# Changing a minibinder against an acyltransferase

The target is an acyltransferase, or possibly one domain of it.

Target sequence: MEKSQGLGLFNASHKFFAEIDSKFLSGFLGQIPTDIWSKLYTLWLKLAGAKIEKGSVVHYKVRVWKPENIIIGKGVSVPASTDMAGMGRIKIGDYTLIGANVSFITNNHPLEEKNLSWQEVLIGTQQDINVGKFCWLMNDTKLIAGRSGLSINDFSWIASGSTVVKDIGKAELWGGSPAKFIRKIHTHHEK

Starting minibinder: MSRKEELFKRFNEQMLSMLEVAESYGSFSEAFSSSEGGETLKELLASFLDLLKEIFEFDEEED

Modelled complex:
């Protein structure tokens, strides 16, 4: 008996969190740390169905339209500039580092599929993005899920400005647009 | 109704109440600048902070 949350409630939540900023905190709640609104938004997302582990925070400016599709491990900070507005499933493993302006693109429009009406193409499809633990998604990285989704395995680094459209193996450095394998990474933090 | 569903409902009710005040003045900033709007928001926020304590405790119990 799962009830759909209307777009009205999510729009209201995004407006609420976006419009209560640091100026409000400095006025009435000035001794509260500046990140408290992000912790509150993270709690709201968890109540709305997201699975977010201890030590993680989603910045209050990050729009999420389907919280039940968000799975975030331990110790992950999702910065304000992160694009997670798509409706496909996004999993981010423990202690993954997310740089500024990283995009998780889970929607697709299958323009080349035969036998689809234009309306079906406009509705589009949703694919999953799975990021492992201890990854580093450097600034301005775009993760674009294809028909099979996208997987970035543990301990992998994605160089700044990269566009990732292929799965990345464990402990690999990739870069470029489109991103390509550069080398294996020797990590000191396998636990 | 589960405890999680109850807390979510109460959160959203208080959130919507504060938004309604803000909309009646145009924005949160304009409401806080008004004597009447500012006082109303302070009362709503105090109640909201009490609810946040319940929510934080619930979240910790979930481990």
């Amino acid at each position: 008996m799962e009830k759909s949350q209307g777009l009205g409630l999510f729009n209201a939540s995004h407006k609420f969190f976006a419009e209560i900023d640091s100026k409000f905190l400095s006025g009435f709640l000035g001794q509260i740390p500046t990140d408290i609104w992000s912790k509150l938004y993270t709690l709201w997302l968890k109540l709305a169905g997201a699975k977010i582990e201890k030590g993680s925070v989603v910045h209050y400016k990050v729009r999420v339209w389907k919280p039940e599709n968000i799975i975030i491990g331990k110790g992950v900070s999702v910065p304000a500039s992160t694009d997670m507005a798509g409706m496909g499933r996004i999993k981010i493993g423990d202690y993954t580092l997310i740089g500024a302006n990283v995009s998780f693109i889970t929607n697709n429009h299958p323009l080349e599929e035969k036998n689809l009406s234009w309306q079906e193409v406009l509705i589009g499809t949703q694919q999953d993005i799975n990021v492992g633990k201890f990854c580093w998604l450097m600034n301005d990285t775009k993760l674009i899920a294809g028909r099979s989704g996208l997987s970035i395995n543990d301990f992998s680094w994605i160089a700044s400005g990269s566009t990732v459209v292929k799965d990345i193996g464990k402990a690999e450095l990739w870069g470029g647009s489109p991103a390509k394998f550069i080398r294996k990474i020797h990590t000191h933090h396998e636990k | 109704m589960s405890r999680k569903e109850e807390l979510f409902k109460r959160f959203n009710e208080q959130m919507l109440s504060m938004l309604e005040v803000a909309e009646s003045y145009g924005s949160f900033s304009e409401a806080f600048s008004s004597s009447e709007g500012g006082e109303t928001l302070k009362e709503l926020l105090a109640s909201f902070l009490d609810l946040l304590k319940e929510i934080f405790e619930f979240d910790e119990e979930e481990d």

All structures and binding effects here are computed, and however believable, none has been measured.

## L49→F and D59→E

What happens when binder L49, which has no steady target contact, and D59, which touches target L43 and forms a salt bridge with K46, both grow? Predicted binding stays about the same. F49 reaches target L29, while E59 keeps both of aspartate's contacts, suggesting that either acid suits this spot. The starting design remains the current lead.

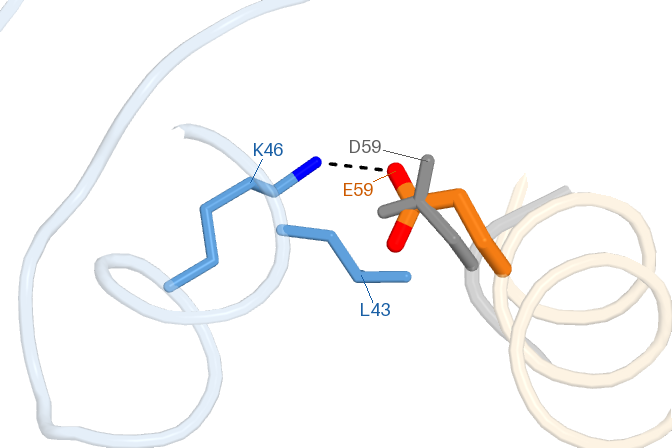
D59→E beside target L43 and K46, with the old side chain gray, the new one orange and target residues blue. Here and below, any dashes link polar atoms that lie close in one sampled model; the text goes by what most predictions agree on, which may be fewer bonds.

## K4→R and F11→M

Binder K4 touches target L47 and hydrogen-bonds to the K46 backbone, while F11 lies against target F17, L40 and W44. How does changing both play out? The predicted effect is neutral, and neither change is kept. R4 bonds to the L47 backbone instead, and M11 retains only W44. Binder M15 picks up target F17 and W44, which may compensate.

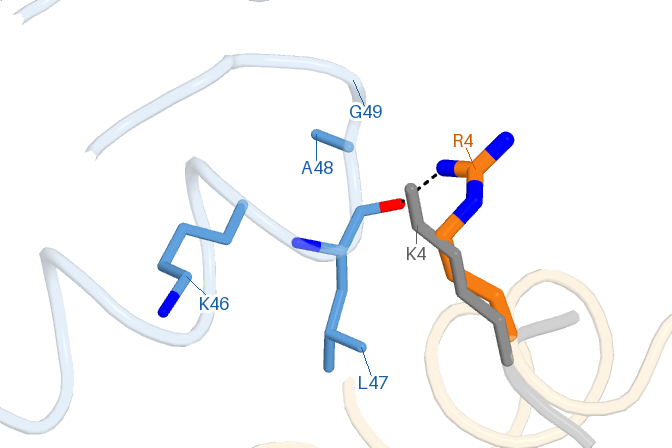
K4→R near target K46, L47, A48 and G49.

## M15→E and E23→L

What if binder M15, resting on target A12, S13 and F16, becomes acidic while E23, with no steady contact, becomes hydrophobic? This mutant is expected to reduce affinity, and the model cannot place it reliably. Burying a charge against a largely nonpolar patch is a plausible cause, though the changes are not separated.

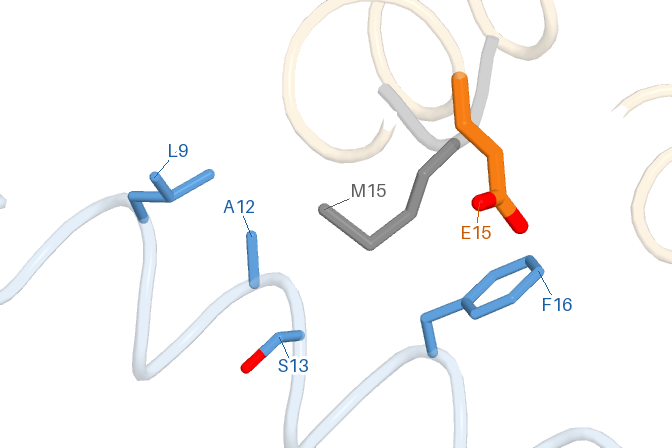
M15→E laid onto the earlier pose, near target A12, S13 and F16.

## F11→Q, F32→L, F58→H and D63→E

Binder F11 meets target F17, L40 and W44, and F32 meets target F24. Binder F58 and D63 only graze target L47 and K54, respectively. What do these changes bring? The result is a predicted loss, with no dependable binding arrangement. Polar glutamine may suit the oily patch around position 11 poorly, but any of the four could contribute.

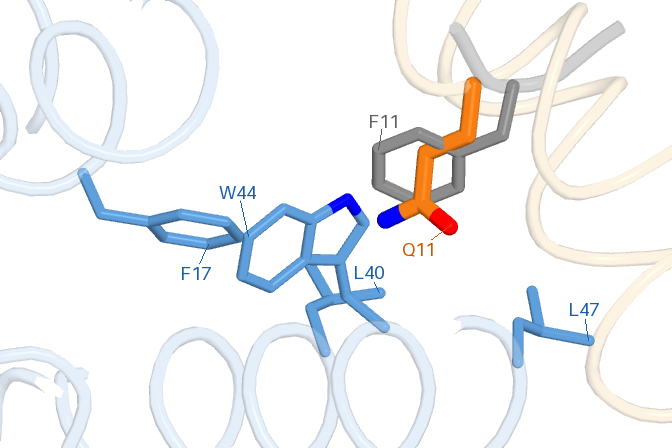
F11→Q among target F17, L40, W44 and L47.

## K4→L, M15→T, M18→W and F28→Y

Binder K4 holds target K46 and L47, and binder M15, M18 and F28 all touch target F16, among other contacts. How does replacing them go? The mutant is predicted to weaken binding, and its placement is uncertain. Leucine cannot make lysine's hydrogen bond, and the other changes may disturb the fit around F16, but no single cause stands out.

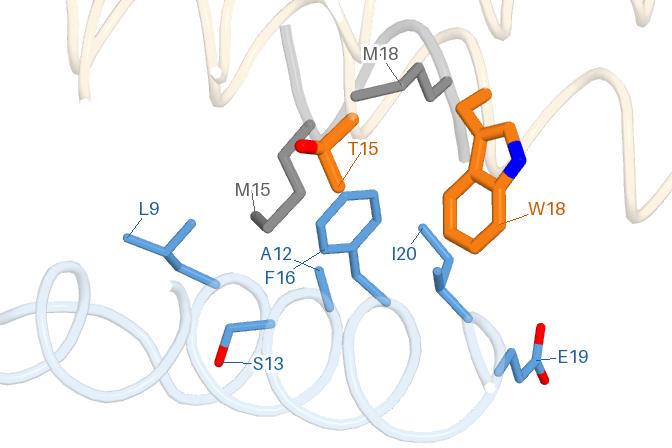
M15→T and M18→W laid onto the earlier pose, near target A12, S13, F16 and E19.

## N12→Y

Binder N12 touches target L9 and hydrogen-bonds to W44. What does tyrosine do here? The predicted effect is negative, and no trustworthy pose emerges. Tyrosine can also form hydrogen bonds, but its ring is probably too large for this space.

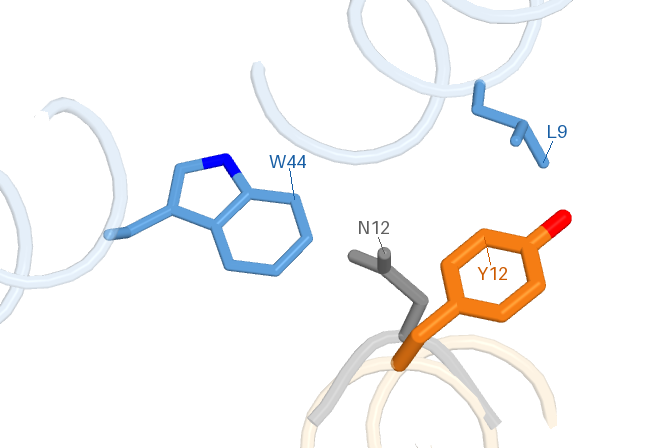
N12→Y beside target L9 and W44.

## F8→I and L52→F

What follows from removing the ring of binder F8, which contacts target W44, L47 and A48, and adding one at L52, which contacts target L40? This is expected to reduce affinity, leaving the binder without a clear pose. Both positions stay hydrophobic, so shape may be the issue: isoleucine could leave a gap, or phenylalanine could crowd its neighbors.

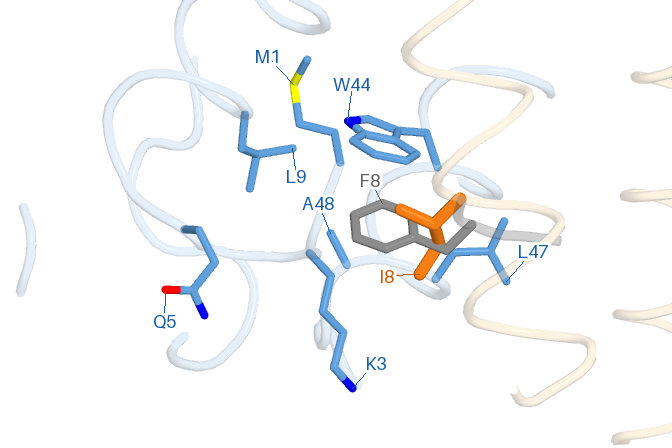
F8→I near target L9, W44, L47 and A48.

## E23→I

Binder E23 has no lasting target contact. Does isoleucine make a difference? Expected affinity is essentially unchanged, so the current lead stays. I23 finds no steady partner either, although the pose shifts and some contacts are traded elsewhere. This hints that M15→E was the more harmful partner in the earlier mutant carrying E23→L.

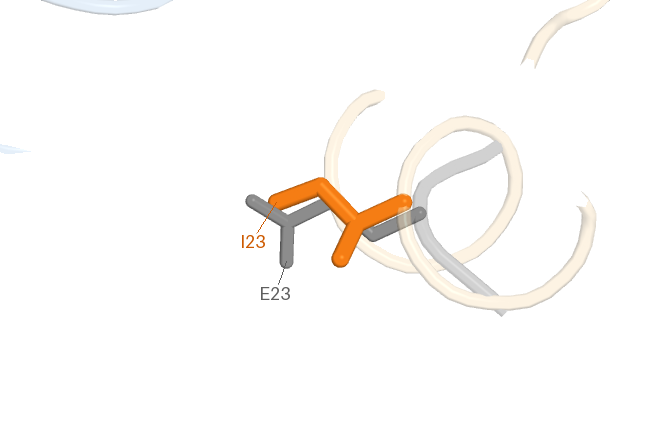
E23→I with the old binder laid onto the new pose, and no target residue near enough to draw.

## D59→Y

What comes of putting a ring at binder D59, which touches target L43 and pairs with K46? The change is predicted to weaken binding, and the modelled placement becomes unreliable. Glutamate preserves the salt bridge and tyrosine cannot, so the negative charge probably matters, though bulk may too.

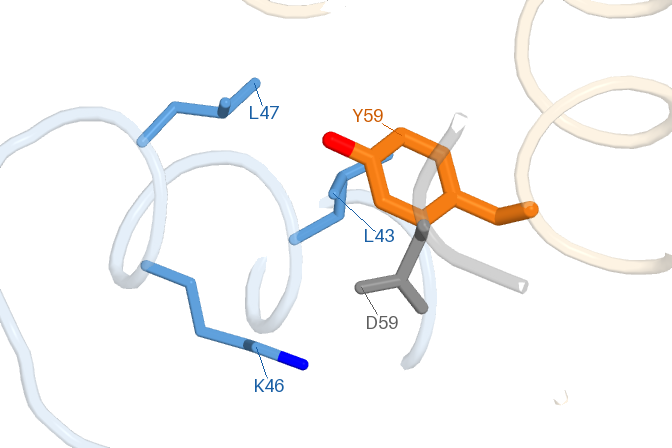
D59→Y near target L43, K46 and L47.

## M15→S

How does serine compare with binder M15 against target A12, S13 and F16? It gives a predicted loss, with no convincing pose. This lone change suggests that position 15 needs a sizeable nonpolar side chain, consistent with the glutamate and threonine mutants.

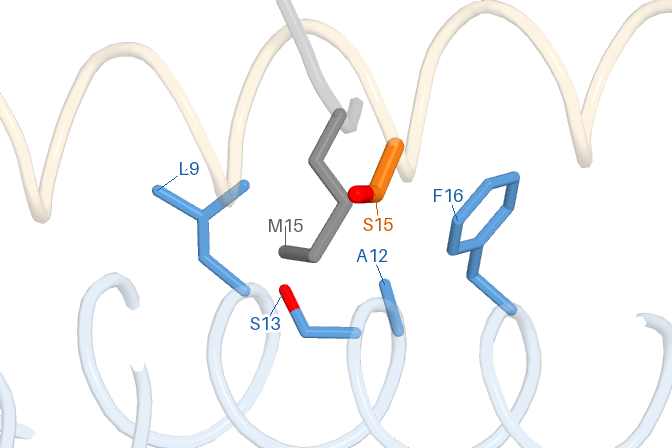
M15→S near target L9, A12, S13 and F16.

## K4→R and M15→L

Binder K4 contacts target K46 and L47, and M15 covers target A12, S13 and F16. What do arginine and leucine do together? The pair is expected to enhance affinity, and this mutant becomes the current lead.

R4 touches target L47 and bonds to its backbone, while L15 meets target S13, F16 and F17. The pose shifts: binder L7 reaches target L47, binder L19 reaches target L25, and some helix 2 contacts disappear. Leucine may fit the aromatic patch more snugly. Since K4→R was part of a neutral mutant, M15→L is a tempting explanation, but it is never tested alone.

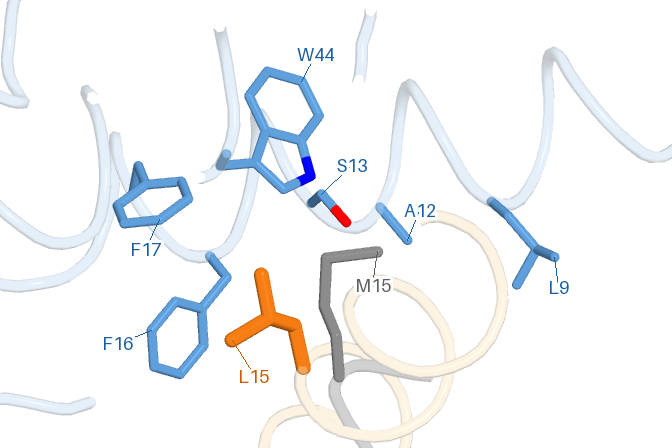
M15→L among target S13, F16, F17 and W44.

## N12→Y with R4 and L15

In the shifted pose, binder N12 touches target L9 and hydrogen-bonds to both S13 and W44. How does tyrosine fare in this setting? The predicted effect is strongly negative, and the model settles on no reliable arrangement. The ring probably crowds the site and disrupts those bonds.

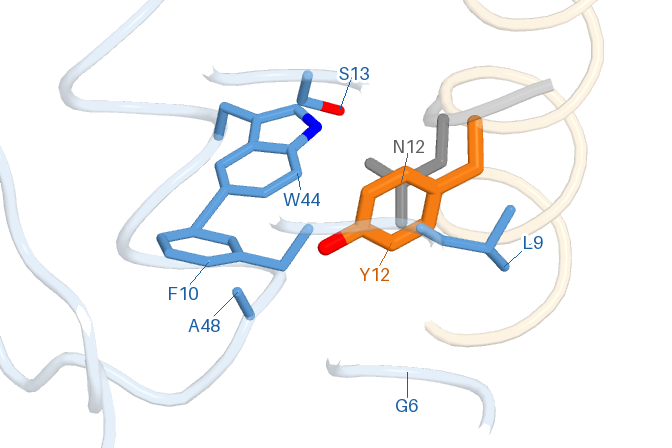
N12→Y near target L9, F10, S13 and W44.

## N12→S

What if binder N12, set among target L9, S13 and W44, shrinks instead? A large predicted gain follows, making this mutant the current lead. S12 keeps the L9 contact and the W44 hydrogen bond, and has a backbone hydrogen bond to S13. Binder K9, F11 and L15 gain contacts with target L9, L40 and W44, respectively. A small polar side chain probably lets helix 1 settle closer without giving up hydrogen bonding.

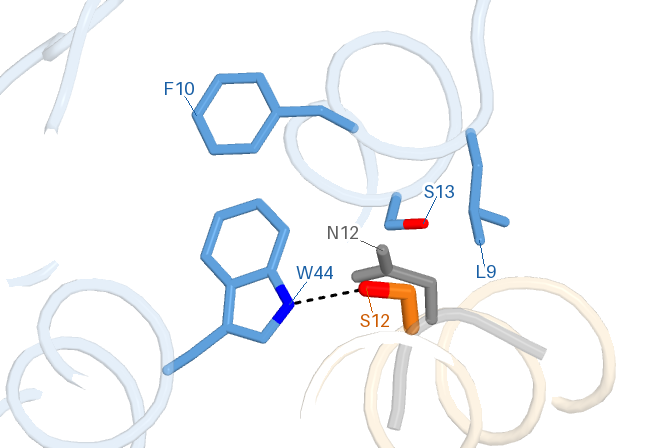
N12→S beside target L9, F10, S13 and W44.

## R4→W

Binder R4 lies along target L47 and hydrogen-bonds to its backbone. What is the effect of tryptophan? It is expected to reduce affinity sharply, and no credible pose is found. A rigid, bulky ring likely cannot reach the backbone as flexible lysine and arginine do.

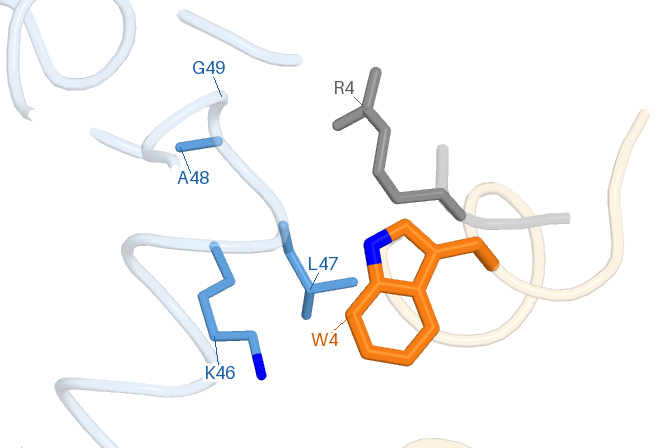
R4→W near target K46, L47, A48 and G49.

## L16→I, V21→I, E23→K and I55→S

Binder L16 touches target A12, V21 has no steady contact, E23 now pairs with target K15, and I55 meets target L43 and L47. Where do these four changes lead? They are predicted to strengthen binding, and all are kept.

I16 touches target A12 and S13, I21 still lacks a partner, and S55 retains only L43. K23 forms a salt bridge with target E19 and leans on F24. Its long side chain may help by combining charge pairing with nonpolar contact, but the changes share the credit.

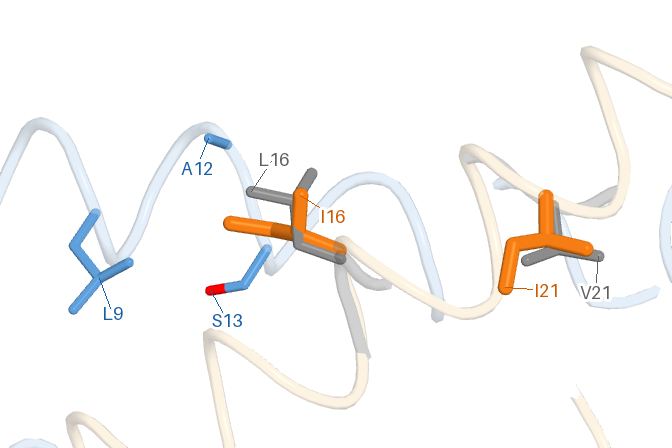
L16→I and V21→I, with target L9, A12 and S13.

## The final design

This last mutant is the best overall, with a confidently modelled interface and a large predicted gain over the start. It carries K4→R, N12→S, M15→L, L16→I, V21→I, E23→K and I55→S.

Final sequence: MSRREELFKRFSEQLISMLEIAKSYGSFSEAFSSSEGGETLKELLASFLDLLKESFEFDEEED

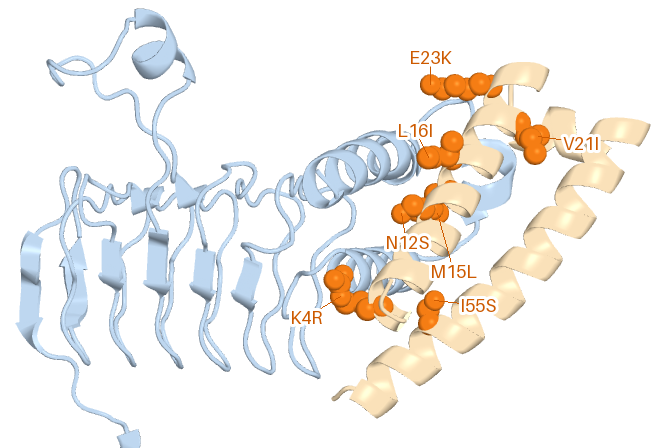
The final complex, with the target pale blue, the binder pale orange and side chains that differ from the start as orange spheres.

## What this target wants

The predictions favor a hydrophobic face on binder helix 1: F8 and F11 against target W44 and L47, and leucine at 15 against target F16 and F17. Within that face, position 12 does best with small, polar serine, bonding to target S13 and W44. Binder L19 and F28 extend the nonpolar contact to target L25, while L52 and F56 cover target L40.

At the edges, the predictions favor arginine or lysine at binder position 4 for the target backbone around L47, an acid at 59 for target K46, and possibly lysine at 23 for target E19. They argue against bulky rings at binder positions 4, 12 and 59, and against small polar or charged side chains at 15.